Target, a 2'-5' RNA ligase family protein from Nocardioides: MAVVTRMHSIELLPDAAGHDLVRADWTALTDAGLPSLADNTNASNAPHVTVVGAPSITAEHERLAVDLVAPMLPLTARVSGLGVLEGKRGRRALARLVEAPDPFVEAVLRLREAVGDRRYGGWLPHLSASLRLRPEQLGPALDALPDLEDATVTFTVLRRWDPEAGETRDLWSAPAR

Starting design, a 63-residue minibinder: MRKEIKEILKIMKKNKNLAFFDIEIFKIIVEALREEYGKVELLYISVKRKGDYVTLKIVFRVL

Modelled complex:
Amino acid sequence: MAVVTRMHSIELLPDAAGHDLVRADWTALTDAGLPSLADNTNASNAPHVTVVGAPSITAEHERLAVDLVAPMLPLTARVSGLGVLEGKRGRRALARLVEAPDPFVEAVLRLREAVGDRRYGGWLPHLSASLRLRPEQLGPALDALPDLEDATVTFTVLRRWDPEAGETRDLWSAPAR
Amino acid sequence: MRKEIKEILKIMKKNKNLAFFDIEIFKIIVEALREEYGKVELLYISVKRKGDYVTLKIVFRVL
Repeated sequence: MAVVTRMHSIELLPDAAGHDLVRADWTALTDAGLPSLADNTNASNAPHVTVVGAPSITAEHERLAVDLVAPMLPLTARVSGLGVLEGKRGRRALARLVEAPDPFVEAVLRLREAVGDRRYGGWLPHLSASLRLRPEQLGPALDALPDLEDATVTFTVLRRWDPEAGETRDLWSAPAR
Repeated sequence: MRKEIKEILKIMKKNKNLAFFDIEIFKIIVEALREEYGKVELLYISVKRKGDYVTLKIVFRVL
């Protein structure tokens, strides 16, 4: 029997306003006839920034994430850039770039080192809008996205994704401000 | 790829405040880093735009 190894992760989730801001990207792409994360109907599907991913994440890793990262929540970060990233099945991903403050980056890098996350060539914090654009769809996708000049997003939840259990679990939640 | 870059550049010209990252251009930079330094471990990447300035930050460790 083949074992499908899924990536476990720890994620940052935005407050309601940030959630809606990212969902507007998904809707804009769908309305333009393009693939978007709205295509994923799983109940766990929500706007998020992945902090760390690995084939396994232990309870000790979870405690470390709470110790290092949760004290810095709520975190308000600027969201002003766009990234064309590696997508699924040879396609392209499109995402908003998150400008994390240096102290927060330091905490995340300590966590990633402890977990051993060496995937994808380092941490580039982002809020995905689509994971499977064809190259010819990039222009239309960029045209479709709302302009977010000087936008900010406030992150309030540290969430664990366990793909083997098919479950999410909040590790820590802060009040939104 | 050349057509993709032209499309991106058109969008960037329309959106003067857009910071932009492209994974294929980034891979070229990474290849050059590895030719210069040998084994490197990439840790953190960010792109920020403020006015007329765009900053690409790459944090890496030479192994």

The site centers on the target's strand from S80 to E86 and its loop from G121 to P125, with helix residues such as V105, L109 and L142 nearby. At the start, binder residues 19 to 23 pair backbone to backbone with the target strand, and the binder's second strand pairs with target W123. All structures and binding effects here come from computation, not experiment.

The mutant E4L, F20V, D22R ranks lower in the prediction than the starting design, which is the current lead. Binder L4 loses the glutamate's contact with target P135, V20 only grazes the target's L82 and V84 where the phenylalanine packed, and R22 makes little contact. This mutant alone cannot separate the three effects.

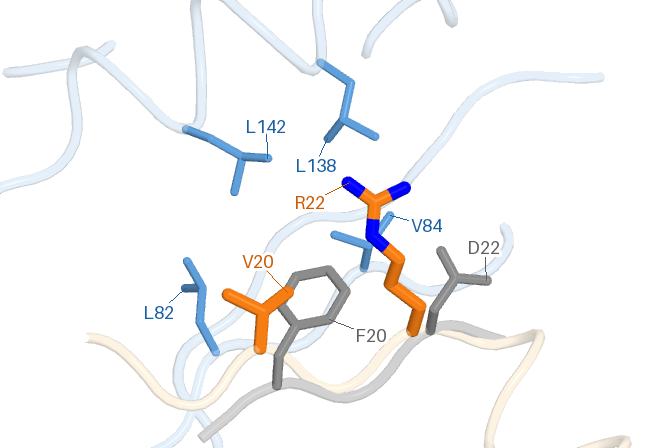
F20V and D22R near target L82, V84, L138 and L142, with old side chains in gray, new ones in orange and target residues in blue. The close-ups each come from a single predicted structure, whose polar contacts are dashed; the description keeps to bonds found in a majority of the models.

F20L leaves predicted affinity about level. The leucine trades the ring's packing against target L82 and V84 for contact with G81 and a backbone hydrogen bond to L82. This loop position apparently does not need an aromatic ring. The lead is unchanged.

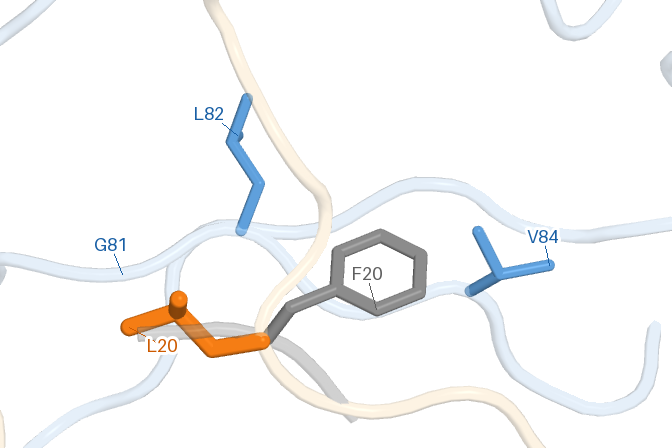
F20L beside target G81, L82 and V84.

With I11V, Y44R and R61H, predicted affinity falls sharply and the binder shifts on the target. Binder Y44 rested on a largely hydrophobic patch of target V105, L109, W123 and P125, whereas the arginine turns toward E99 and forms a salt bridge with D102. H61 loses the salt bridge to target E113, while V11 keeps contact with L142. Leaving the hydrophobic patch is a plausible cause, though it is not isolated.

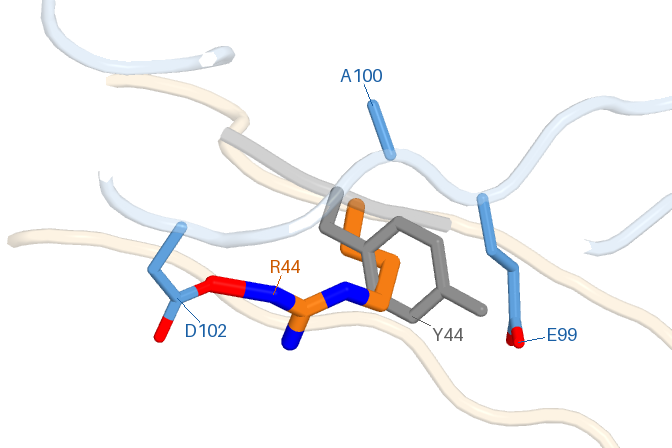
Y44R near target E99, A100 and D102, with the old binder laid onto the new pose.

R61K makes no real difference to predicted binding and is not kept. The lysine, on the binder's third strand, loses both the salt bridge to target E113 and the close approach to the like-charged R118. The two may offset each other, or neither may matter much.

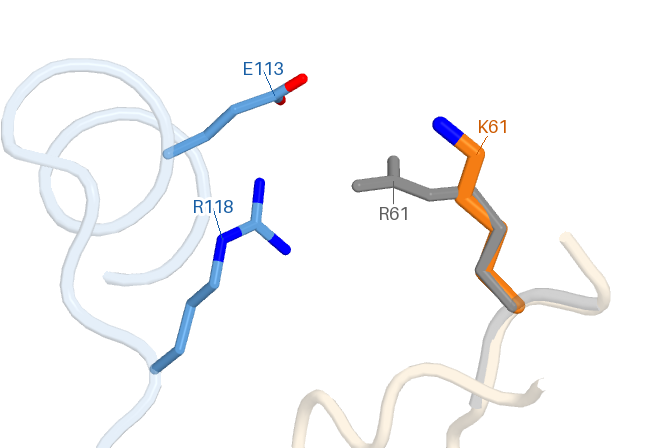
R61K with target E113 and R118.

Together, L18F, A19M and I45P are predicted to weaken binding greatly. No reliable bound structure emerges, so there are no new contacts to read. Binder I45 had a backbone hydrogen bond with target W123, and proline, which lacks an amide hydrogen, could disrupt that pairing. The larger side chains at 18 and 19 may also contribute.

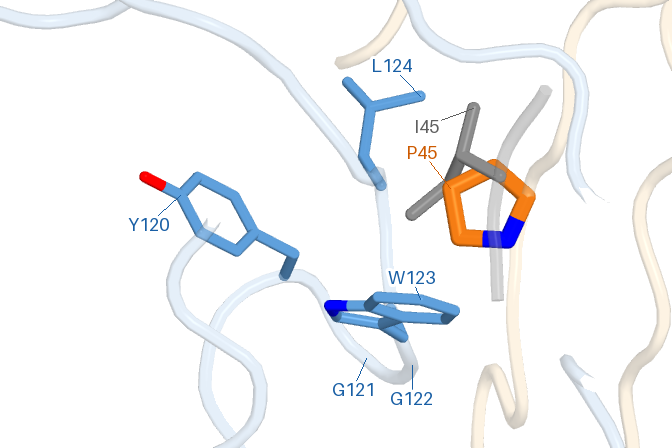
I45P beside the target loop from Y120 to L124.

The combination L18V, A19L, F21M comes out behind in the prediction. Binder V18 and L19 still touch the target around L82. M21, however, packs only on target V84, giving up the phenylalanine's contacts with L85 and L124 and its backbone bonds to the strand. Binder I23 loses its backbone bond too, which suggests a loosened pairing.

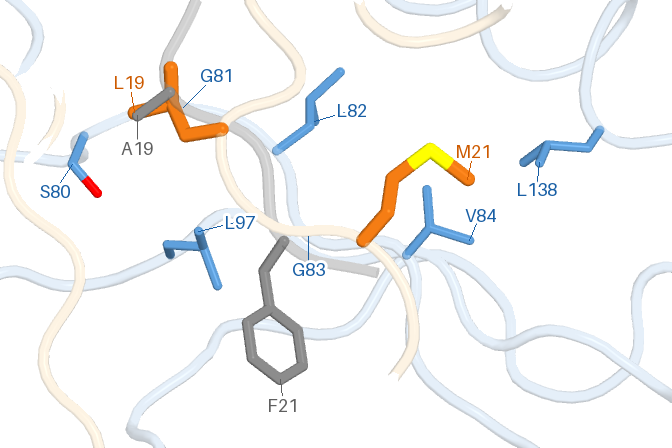
F21M and A19L along target S80 to V84, with L97 and L138.

For A19V, predicted affinity is essentially the same. The valine reaches target L142 but loses alanine's backbone bond to L82. Binder N17 gains hydrogen bonds to the backbone of target L145 and P146, while binder L18 and F20 lose packing. The loop seems to exchange contacts without net benefit, and the starting design remains the lead.

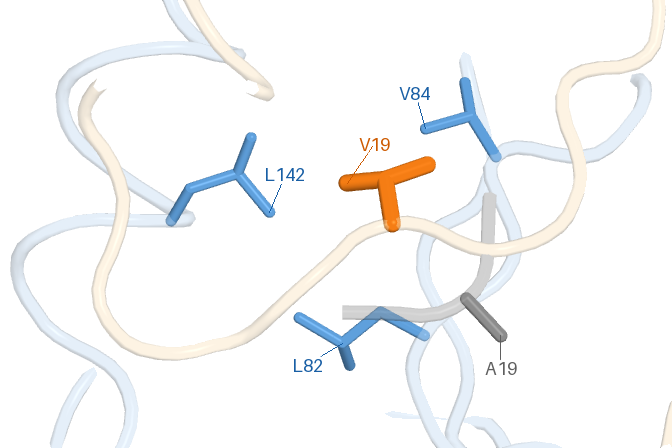
A19V near target L82, V84 and L142, with the old binder laid onto the new pose.

F21D, D22R and R49K together rank far lower in the prediction. The pose shifts, and D21 hardly meets the target. Binder F20 takes over the backbone pairing, R22 moves against target L85 and L124, and K49 loses the backbone bond to target R78. A likely reading is that the hydrophobic spot held by F21 suits charged side chains poorly.

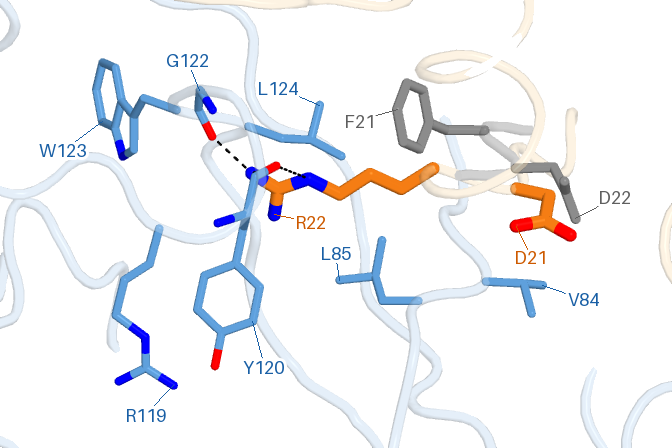
D22R and F21D near target V84, L85, Y120 and L124, with the old binder laid onto the new pose.

With F20V alone, predicted affinity rises. The valine only brushes target L82 and V84, while binder E4 and E7 gain contacts with target L138 and G139. A smaller side chain may let the binder settle closer there. This mutant becomes the current lead, and it suggests that the earlier loss with E4L and D22R came from one or both of those edits.

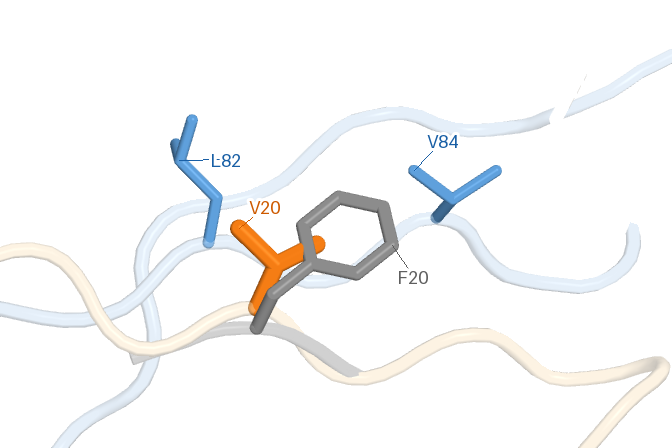
F20V beside target L82 and V84.

Adding D22R to this lead makes predicted affinity much lower. Like the aspartate, the arginine scarcely touches target V84. The losses are elsewhere: binder F21 leaves target L85, I23 leaves V84, and K14 loses a salt bridge to D143. The contacts at position 22 itself do not explain the drop.

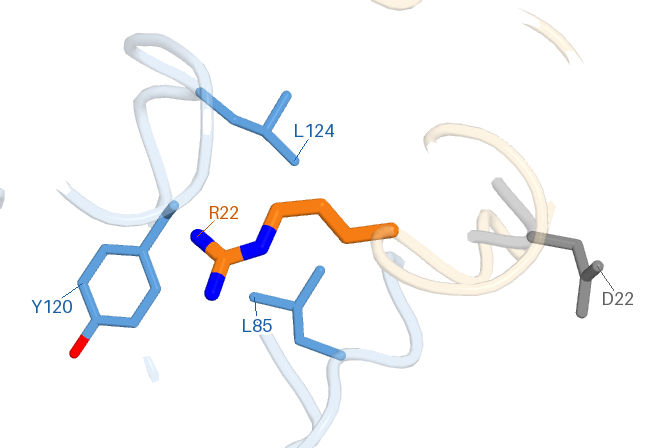
D22R with target L85, Y120 and L124, the old binder laid onto the new pose.

The mutant F21I, D22R, K48R comes out far behind in the prediction. Binder I21 keeps the backbone bonds but no longer packs on target L85 and L124. R22 approaches the like-charged target R92, which loses its salt bridge with binder E24, and R48 pairs with target E99 but sits near R78. Since D22R alone is already costly on this lead, the share of the other edits is unclear.

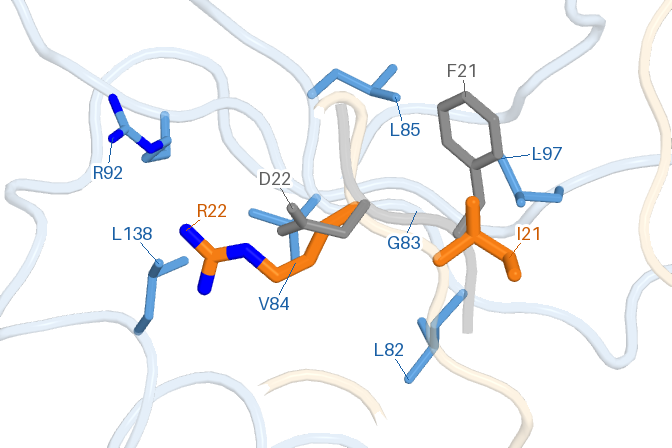
F21I and D22R near target L82 to L85, R92 and L97.

L18R is predicted to weaken binding substantially. The leucine packed on target G81 and L82. The arginine keeps L82 and adds a salt bridge to D147 and hydrogen bonds to the backbone of L142 and L145, but it approaches the positive R96, and binder E4 and E7 lose their contacts. The new polar bonds may not repay the cost of placing a charge against this partly hydrophobic surface.

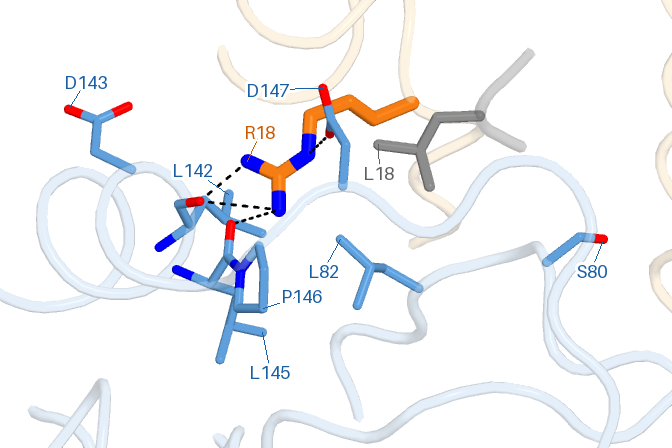
L18R among target L82, L142, L145 and D147.

Predicted affinity also drops steeply with L18R, D22R and L42V. Binder R18 again lies near target R96, R22 packs on V84, and V42 touches G121 just as the leucine did. Each arginine is damaging by itself on this lead, so little can be learned about the valine. The F20V design stays the lead.

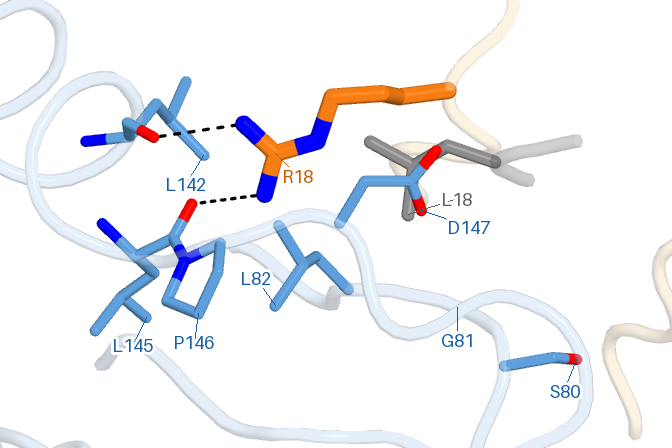
L18R near target L82, L142, L145 and D147.

The mutant M12P, D22R, L42V ranks far higher in the prediction. Neither methionine nor proline at 12 holds a target contact, R22 only grazes the target, and V42 stays on G121. Elsewhere, binder R2 and K13 gain salt bridges to target E106 and E149, and N17 hydrogen-bonds to the backbone of L142. Proline may reshape the loop so that R22 is accommodated, but M12P is never tested alone, so the credit belongs to the combination. All three edits join F20V in the current lead.

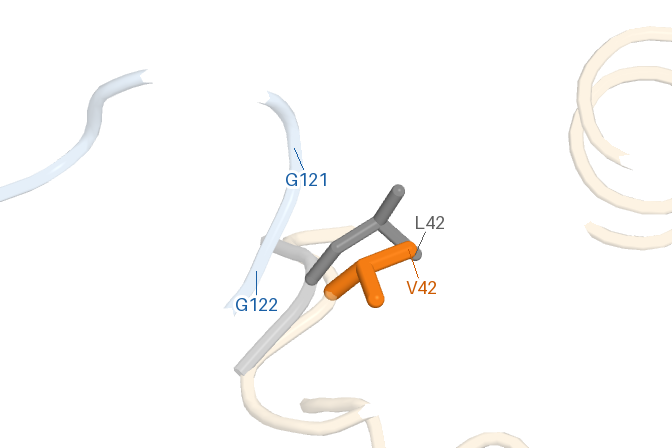
L42V beside target G121 and G122.

Predicted affinity holds steady with L18R, I25V and I45V, which are not kept. In this lead, binder positions 18 and 25 have no stable target contact, which may be why R18 is now tolerated. V45 preserves the backbone bond to target W123 and the packing on L124, as expected of another branched, strand-friendly residue.

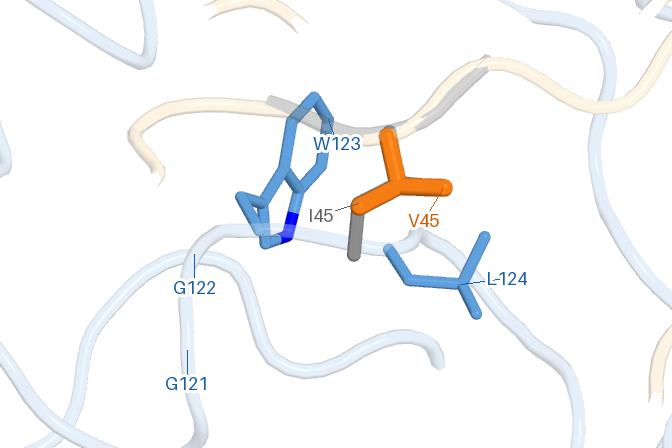
I45V against target G121, G122, W123 and L124.

With L18R, F21I and S46R, predicted affinity is lower. Binder I21 retains target L97 but loses L85 and L124, R18 makes only glancing contact, and R46 adds a salt bridge to target D102 where serine had no contact. Every replacement of F21 gives up this packing, suggesting that the ring fits best, although none is tested alone.

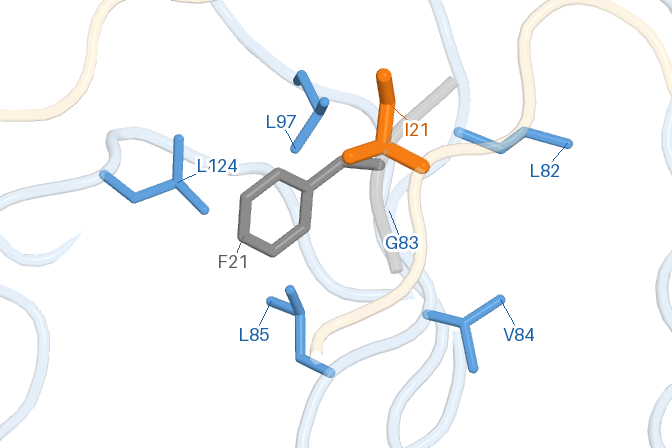
F21I among target V84, L85, L97 and L124.

N17R, E24L and R49Q together are predicted to weaken binding. Binder N17 packed on target L82 and L142 and hydrogen-bonded to the backbone of L142 and L145. The arginine does none of this, though binder K16 picks up the hydrogen bonds. L24 cannot keep the salt bridge to target R92, while Q49 retains its backbone bonds. The losses at 17 and 24 are the likelier causes.

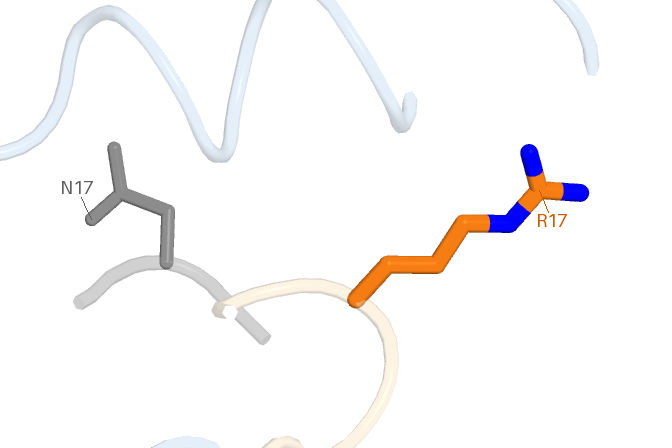
N17R with the old binder laid onto the new pose and no target residue near enough to draw.

The mutant V20A, I23V, E24F falls far behind in the prediction. Binder A20 and V23 lose their backbone bonds to target L82 and V84, F24 gives up the salt bridge to R92, and F21 comes off L85 and L124. The strand pairing and its neighboring charge pair appear to fail together, with no single edit isolated.

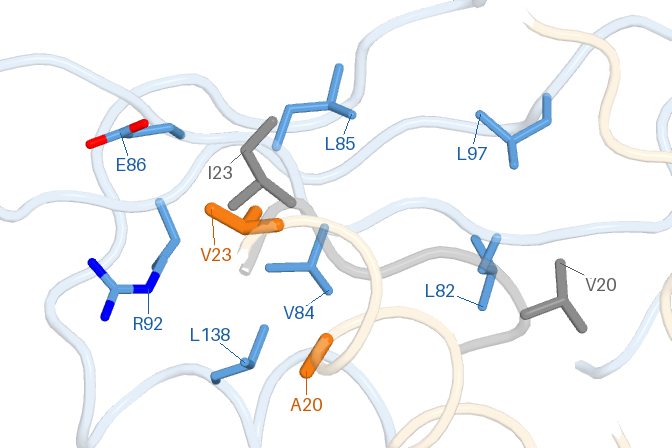
I23V and V20A near target L82, V84, L85, E86 and R92.

The best design carries M12P, F20V, D22R and L42V. Its predicted affinity is far higher than that of the starting design, and its interface is modelled with confidence.

Final design: MRKEIKEILKIPKKNKNLAVFRIEIFKIIVEALREEYGKVEVLYISVKRKGDYVTLKIVFRVL

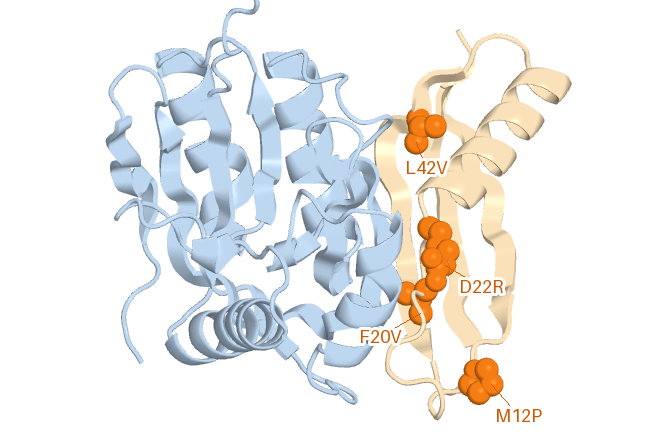
The final complex, with the target in pale blue, the binder in pale orange and side chains that differ from the start as orange spheres.

Against this target, the predictions favor two stretches of backbone pairing: binder 20, 21 and 23 with target L82 and V84, and binder 43 and 45 with W123. They favor hydrophobic side chains beside these bonds, with valine at 20, phenylalanine at 21 against target L85, L97 and L124, isoleucine or valine at 45, and tyrosine at 44 against target V105, L109 and P125. Around this core, the best design uses N17 to reach the target backbone, E24 opposite target R92, and positive residues at 2, 13 and 27 opposite target acids. The salt bridge from binder 61 appears dispensable.

The predictions disfavor designs with a charge at 21 or 44, proline at 45 or a hydrophobic residue at 24, although each was seen only alongside other edits. Arginine at 18 is disfavored when that position faces the target, and arginine at 22 is favored only in the company of P12 and V42. Added salt bridges do not appear to make up for lost hydrophobic packing or backbone pairing.